# Mutating a minibinder against an FeS cluster biogenesis protein

The surface covered by this binder consisted mostly of loops, rich in glycine and dotted with hydrophobic side chains, beside a short strand and part of a helix. It belonged to an FeS cluster biogenesis domain-containing protein from Lactobacillaceae.

Target sequence: MKITITDAAKSKIKNRLNGEYKLLLNFDDGVGNYSDVGSCAIGISFDLLAVKPEDNDPAFDDSLDSDLGPIYIKGYSKSYLDQGLKLDVNYNELVLKGDAGMLDGNVALKDER

Starting minibinder, 75 residues: DELRRMADDLAREASRALGRNYRAEYYRRDGMYVVKFYADGELRTMFERKTREDMFKQLRLVAEALARKLARLQQ

Here is the predicted structure of the unmutated complex.
Amino acid sequence: MKITITDAAKSKIKNRLNGEYKLLLNFDDGVGNYSDVGSCAIGISFDLLAVKPEDNDPAFDDSLDSDLGPIYIKGYSKSYLDQGLKLDVNYNELVLKGDAGMLDGNVALKDER
Amino acid sequence: DELRRMADDLAREASRALGRNYRAEYYRRDGMYVVKFYADGELRTMFERKTREDMFKQLRLVAEALARKLARLQQ
Repeated sequence: MKITITDAAKSKIKNRLNGEYKLLLNFDDGVGNYSDVGSCAIGISFDLLAVKPEDNDPAFDDSLDSDLGPIYIKGYSKSYLDQGLKLDVNYNELVLKGDAGMLDGNVALKDER
Repeated sequence: DELRRMADDLAREASRALGRNYRAEYYRRDGMYVVKFYADGELRTMFERKTREDMFKQLRLVAEALARKLARLQQ
């Protein structure tokens, strides 16, 4: 499964993050080391996380291919994703789009290293 | 409108179950259906779709995901 990252989104990510990191597209559902069940997301929300390359969270057991390398995901979150995945910038926020339209208009970029 | 009602019902259910002030905002913007969900006044998620049917599908996915979250809280 592949995700397209626009030049604007690449710039935003690279301008925020330096050094070595691994990227996670985090379905914020309370599972894993980077999501609390008491989070403010109503049901479907994604964050883009930078973690140390050596960090392993078993919840992130699948990946998307991208120009920035693999982006790891919770495999079951694919049911909320779409074909034609694109990470873009809209109104200075990262946004996740698919063939059906906007999948998440407010993707937080978080450095969890 | 059924989309507005469904979005409002999801926010009300989440507010009752999760103890926060969730609010839905629904509007149409030239060629698009838009739903936003706020928690305690902060925007937490947003969806845009070109058709009413695609937005209903999205809101059903939100309902399913909310149900899974609530099931975890009851354990």

All structures and binding outcomes here were computed, and none was checked by experiment.

At the start, the binder's third strand formed backbone hydrogen bonds with target M102, G105 and N106. Its second helix lay across target V37, I44 and Y80, while binder A14, Y22 and F37 gathered around target I42. Each variant was made from the best design so far, called the baseline, and compared with it. Residues below are the binder's unless marked as the target's.

## A39E + R44E + V62A

With A39E + R44E + V62A, predicted affinity fell. In the baseline, A39 on strand 2 grazed target C40, R44 on strand 3 rested against it, and V62 on helix 2 met target I44. The variant could not be placed reliably, so no single mutation could be blamed.

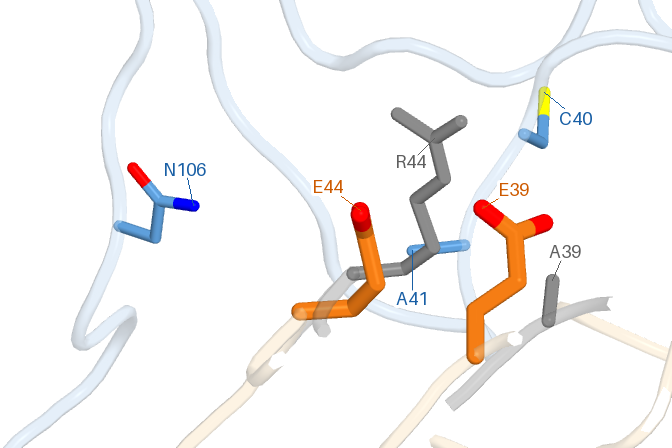
R44E and A39E near target C40, A41 and N106, with old side chains gray, new ones orange and target residues blue. Each close-up shows one of several predicted models, with close polar atoms joined by dashes; the description keeps to bonds found in a majority of the models.

## L61I

For L61I, the affinity prediction was a decline from the baseline. L61 on helix 2 had leaned on target Y80. Isoleucine branches closer to the backbone and may have fitted less well, but no dependable bound structure emerged to test that idea.

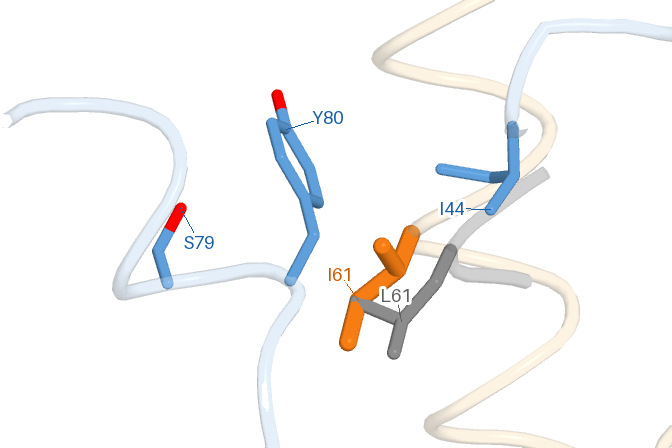
L61I beside target I44, S79 and Y80.

## F47M

Applied to the baseline, F47M was about neutral for predicted binding and was not kept. The ring on strand 3 had packed against target I44 and L103, whereas methionine only brushed target M102 and L103. New contacts nearby, including a salt bridge from R49 to target D82, may have offset the lost packing.

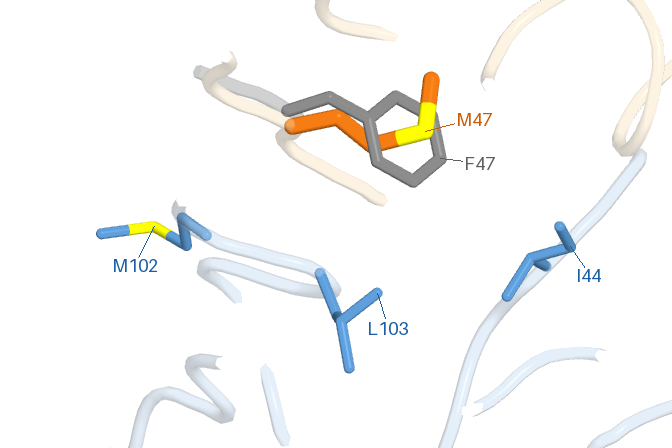
F47M with target I44, M102 and L103.

## R72Y

Grafting R72Y onto the baseline loosened its modelled grip. R72 on helix 2 had formed a salt bridge with target D29 and touched target V31. Tyrosine lacks the positive charge, a plausible cause, although the variant's position on the target was uncertain.

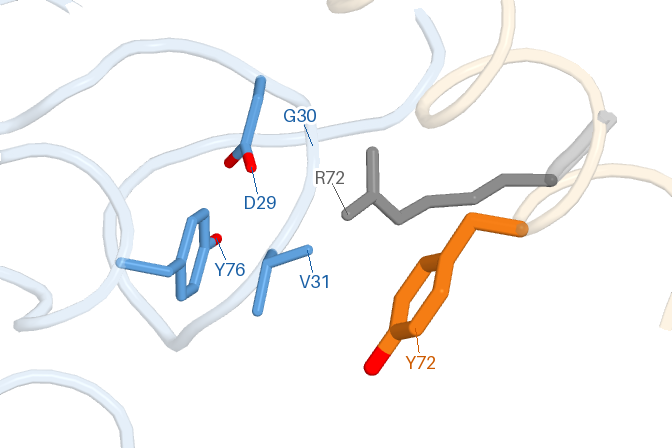
R72Y near target D29, G30, V31 and Y76.

## Q58F

With Q58F, predicted affinity rose, and this variant became the baseline. Glutamine on helix 2 had scarcely reached target I44, while phenylalanine packed against both target I44 and L103. Covering these hydrophobic side chains with a nonpolar ring probably helped. Elsewhere, R49 gained a salt bridge to target D82, and T45 lost a hydrogen bond to the backbone of target I44.

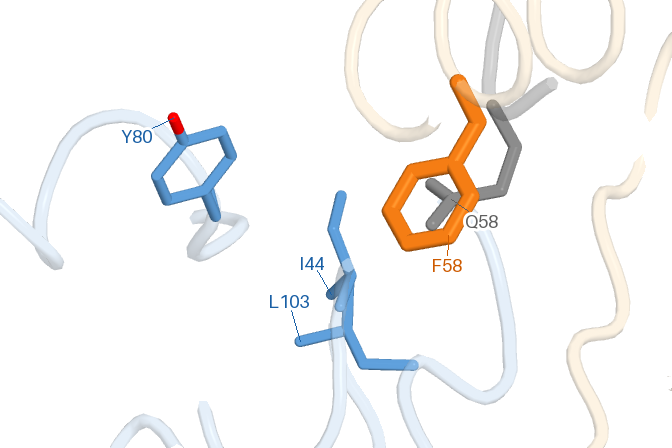
Q58F with target I44, Y80 and L103.

## L61E

The affinity prediction for L61E showed a decline from the baseline. A charged side chain replaced the leucine lying against target Y80, and the model no longer settled on a bound arrangement. The leucine's hydrophobic contact may have mattered in this baseline.

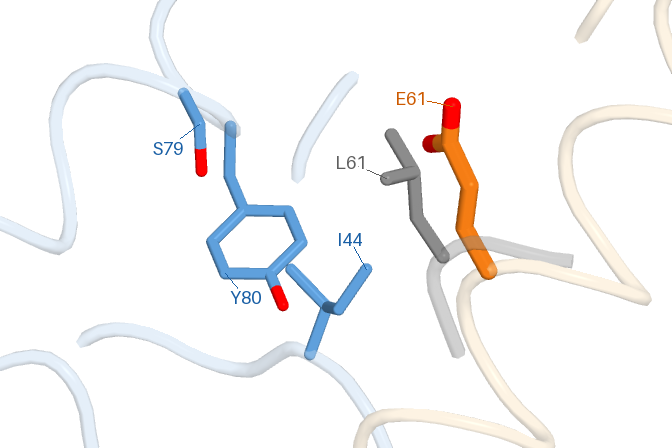
L61E beside target I44, S79 and Y80.

## V62A

Applied alone to the baseline, V62A disfavored predicted binding. Valine had reached target I44, but the shorter alanine met target G43 instead. Along the same helix, A65 lost contact with target G43, and R68 traded its hydrogen bond to target Y80 for a salt bridge with target D29. Trimming the valine probably left this helix face underpacked.

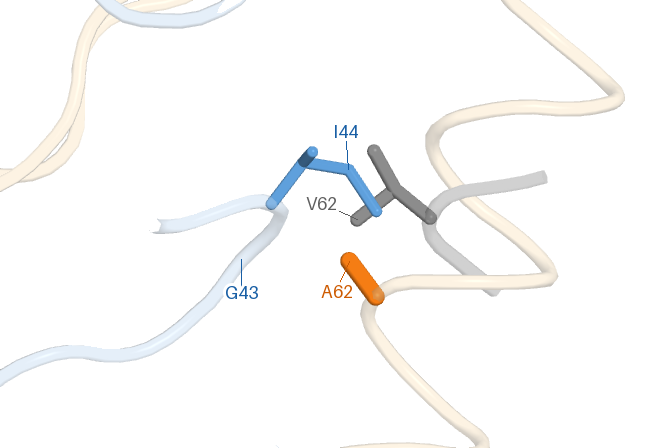
V62A next to target G43 and I44.

## E48R + R49K + R68M

Adding E48R + R49K + R68M to the baseline weakened its predicted hold. On strand 3, the backbone hydrogen bond at position 48 moved from target M102 to target A100, suggesting that the strand pairing had slipped. R49 had bonded to target D82 and the backbone of target G101 and M102, whereas lysine merely grazed target A100. On helix 2, methionine gave up the hydrogen bond from R68 to target Y80. Any of these changes could have contributed.

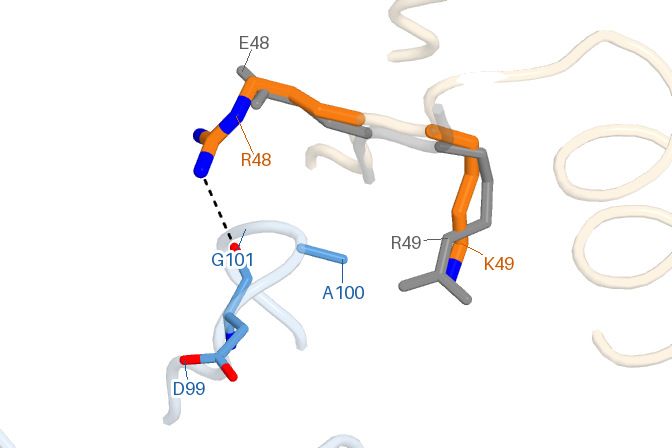
R49K and E48R near target D99, A100 and G101, with the old binder overlaid on the new pose.

## Y22E

With Y22E, predicted affinity stayed about where it was, and the baseline kept tyrosine. Glutamate on strand 1 still touched target I42 but lost the packing and hydrogen bond to target C40. R20 picked up a hydrogen bond to that residue's backbone, perhaps compensating.

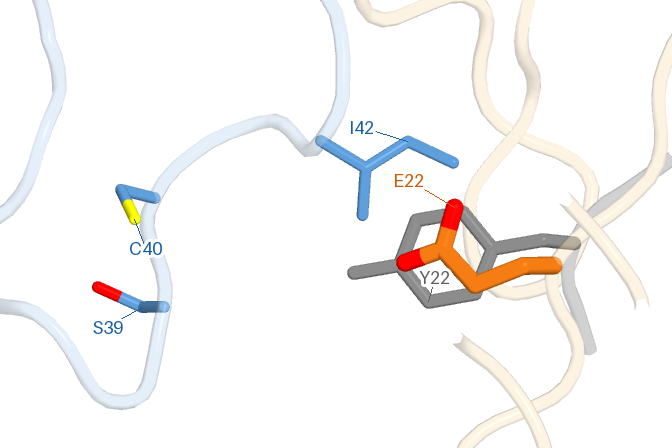
Y22E with target S39, C40 and I42.

## M46V

For M46V, computed affinity showed no real departure from the baseline, and methionine stayed. Both residues lay against target M102 and preserved the backbone hydrogen bond from strand 3 to target G105. Valine suits strands well and apparently did the same job.

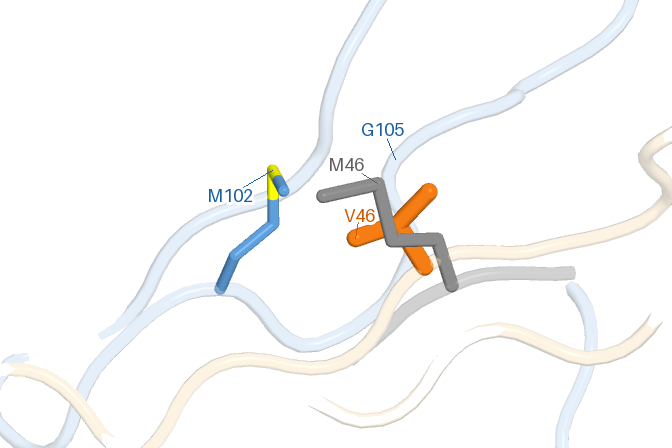
M46V beside target M102 and G105.

## M46F + L61E + A65V

Applied together, M46F + L61E + A65V favored predicted binding, and all three joined Q58F in the baseline. F46 kept the methionine's contacts and added packing against target G105. E61 lay against target Y80, as leucine had. On helix 2, V65 reached the hydrophobic target residues F27 and I44, where alanine had met target G43. T45 also gained hydrogen bonds to the backbone of target G105 and N106.

No mutation could be credited separately. Since L61E alone had been unfavorable, its partners may have either accommodated it or outweighed its cost.

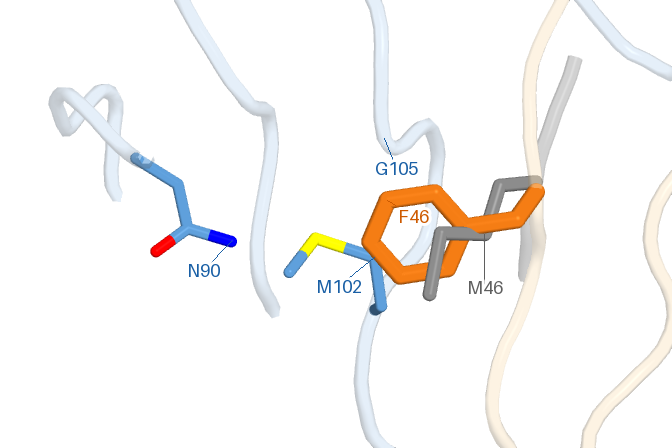
M46F with target N90, M102 and G105.

## T45N

Grafting T45N onto the baseline greatly loosened its predicted grip. Threonine on strand 3 had hydrogen-bonded to target D104 and the backbone of target G105 and N106. Asparagine bonded to the backbone of target I42 instead, and neighboring F46 and F47 each lost some packing. Polarity alone seemed insufficient, and the placement of threonine's hydroxyl probably mattered.

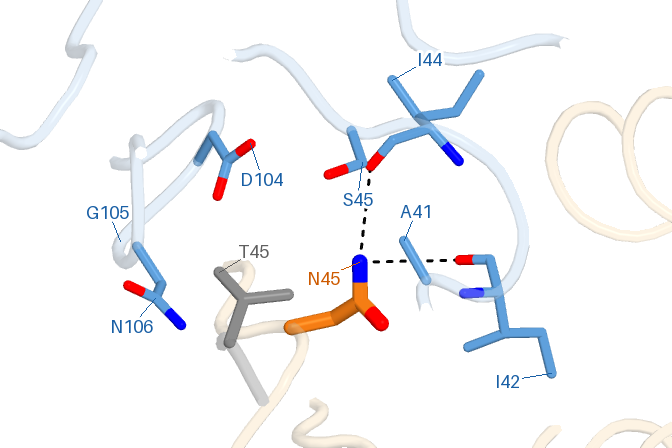
T45N among target I42, D104, G105 and N106.

## V62A with M46F + L61E + A65V in place

With V62A, predicted affinity rose this time, and the mutation was carried forward. Valine had touched target G43 and I44, and alanine retained only the glycine contact. L10 on helix 1 gained contact with target I42, while V65 lost contact with target I44.

These contacts did not clearly explain the gain. One possibility was that the larger residue at position 65 made a smaller neighbor preferable, although positions 46 and 61 had also changed since the earlier attempt.

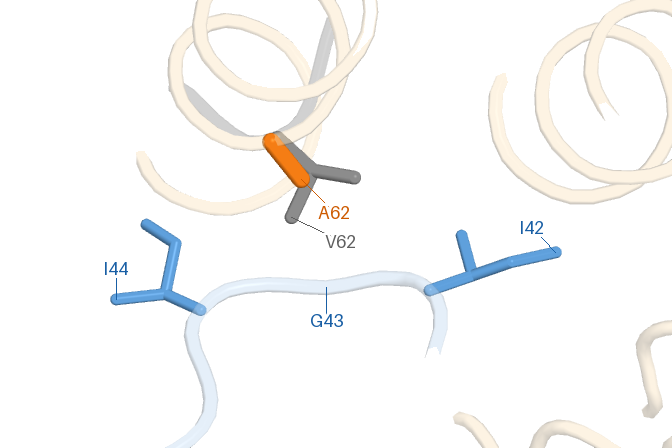
V62A next to target I42, G43 and I44.

## F47N

The affinity prediction for F47N was a steep decline from the baseline. Phenylalanine had spanned target G43, I44, L103 and D104, bridging a loop and a strand. The small, polar asparagine only skimmed target M102 and L103, and T45 lost its hydrogen bonds to target D104, G105 and N106. Methionine had been tolerated in an earlier baseline, so hydrophobic bulk may have counted for more than the ring itself.

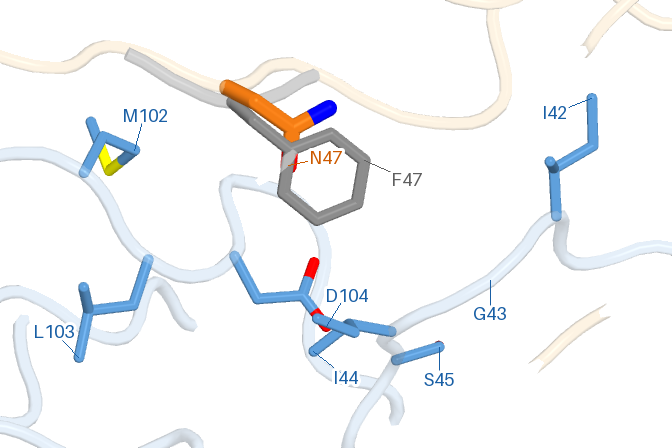
F47N among target G43, I44, M102, L103 and D104.

## F58R

Applied to the baseline, F58R strongly disfavored predicted binding. Arginine kept the contact with target I44, and even added packing against target Y80 and a hydrogen bond to its backbone. However, T45 lost its bonds to target G105 and N106. Placing a charge beside a hydrophobic patch probably cost more than the new contacts returned, consistent with phenylalanine's earlier advantage over glutamine.

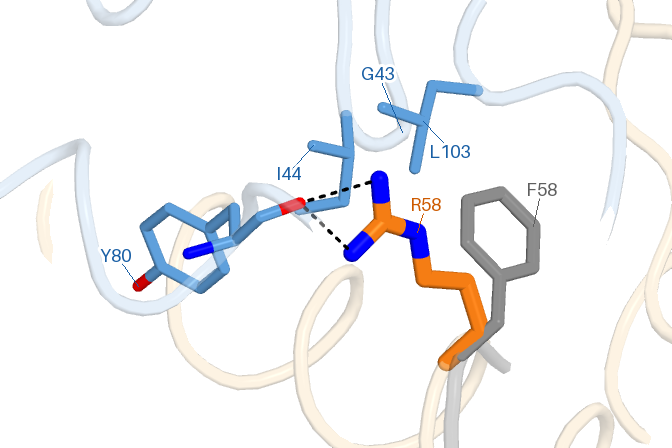
F58R with target G43, I44, Y80 and L103.

## A14F + E48I + R68Q

Introducing A14F + E48I + R68Q weakened the baseline's modelled grip. On helix 1, F14 extended the alanine's contact with target I42 to target C40 and A41. I48 preserved the packing and backbone bond with target M102, while Q68 lost the hydrogen bond to target Y80 and found no stable partner. That loss or crowding by the new ring could have been responsible, but neither was tested alone.

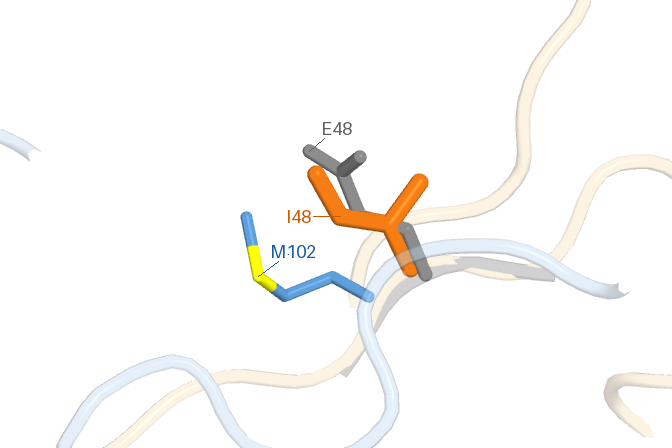
E48I beside target M102.

## R49N

With R49N, predicted affinity fell sharply. Arginine had stretched along target A100 and L103 and hydrogen-bonded to the backbone of target M102. Asparagine made no lasting contact, and F47 came away from target G43 and I44. Arginine's reach probably helped to secure this end of strand 3.

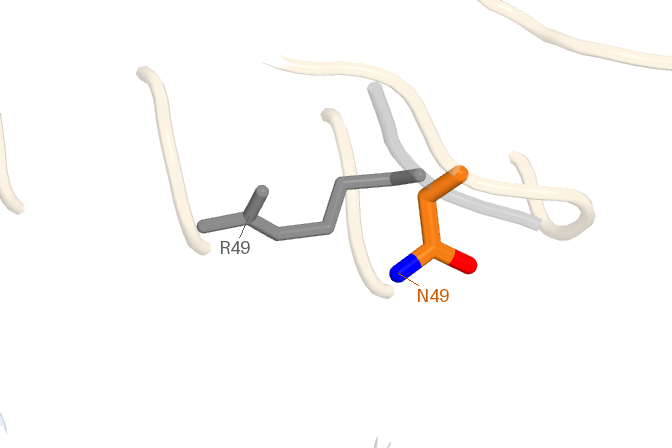
R49N with the old binder overlaid on the new pose and no target residue near enough to draw.

## The final design

The best design carried M46F + Q58F + L61E + V62A + A65V. It was predicted to bind far better than the starting design, and its interface was modelled with confidence.

Final sequence: DELRRMADDLAREASRALGRNYRAEYYRRDGMYVVKFYADGELRTFFERKTREDMFKFLREAAEVLARKLARLQQ

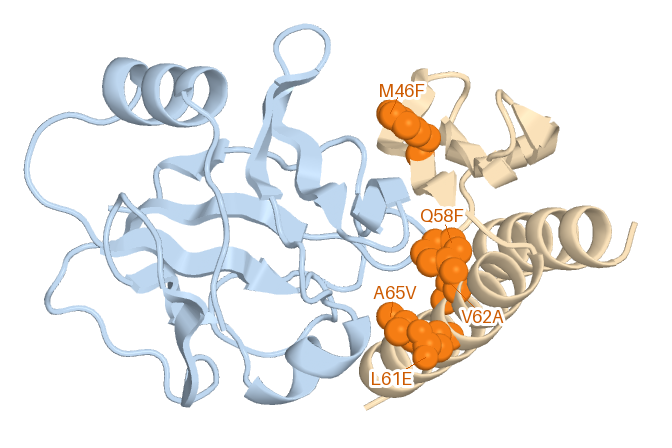
The final complex, with the target pale blue, the binder pale orange and side chains that differ from the start as orange spheres.

## What this target wanted from a binder

The predictions favored a binder strand paired with the backbone from target A100 to N106. Its key side chains were threonine at 45 for hydrogen bonding, a large hydrophobic residue at 47, and arginine at 49. Position 46 accepted several nonpolar residues.

On helix 2, they favored phenylalanine at 58 against target I44, and alanine at 62 only once F46, E61 and V65 were present. Arginine was preferred to tyrosine at 72, near target D29. Arginine at 68 also seemed worth keeping, though it was only changed in combinations. L10, A14, Y22 and F37 enclosed target I42, with glutamate tolerated at 22.

The predictions argued most strongly against asparagine at 45, 47 or 49 and arginine at 58. They also cautioned against judging positions 61 and 62 in isolation, because mutations that had lowered predicted affinity in one baseline ended up in the best design.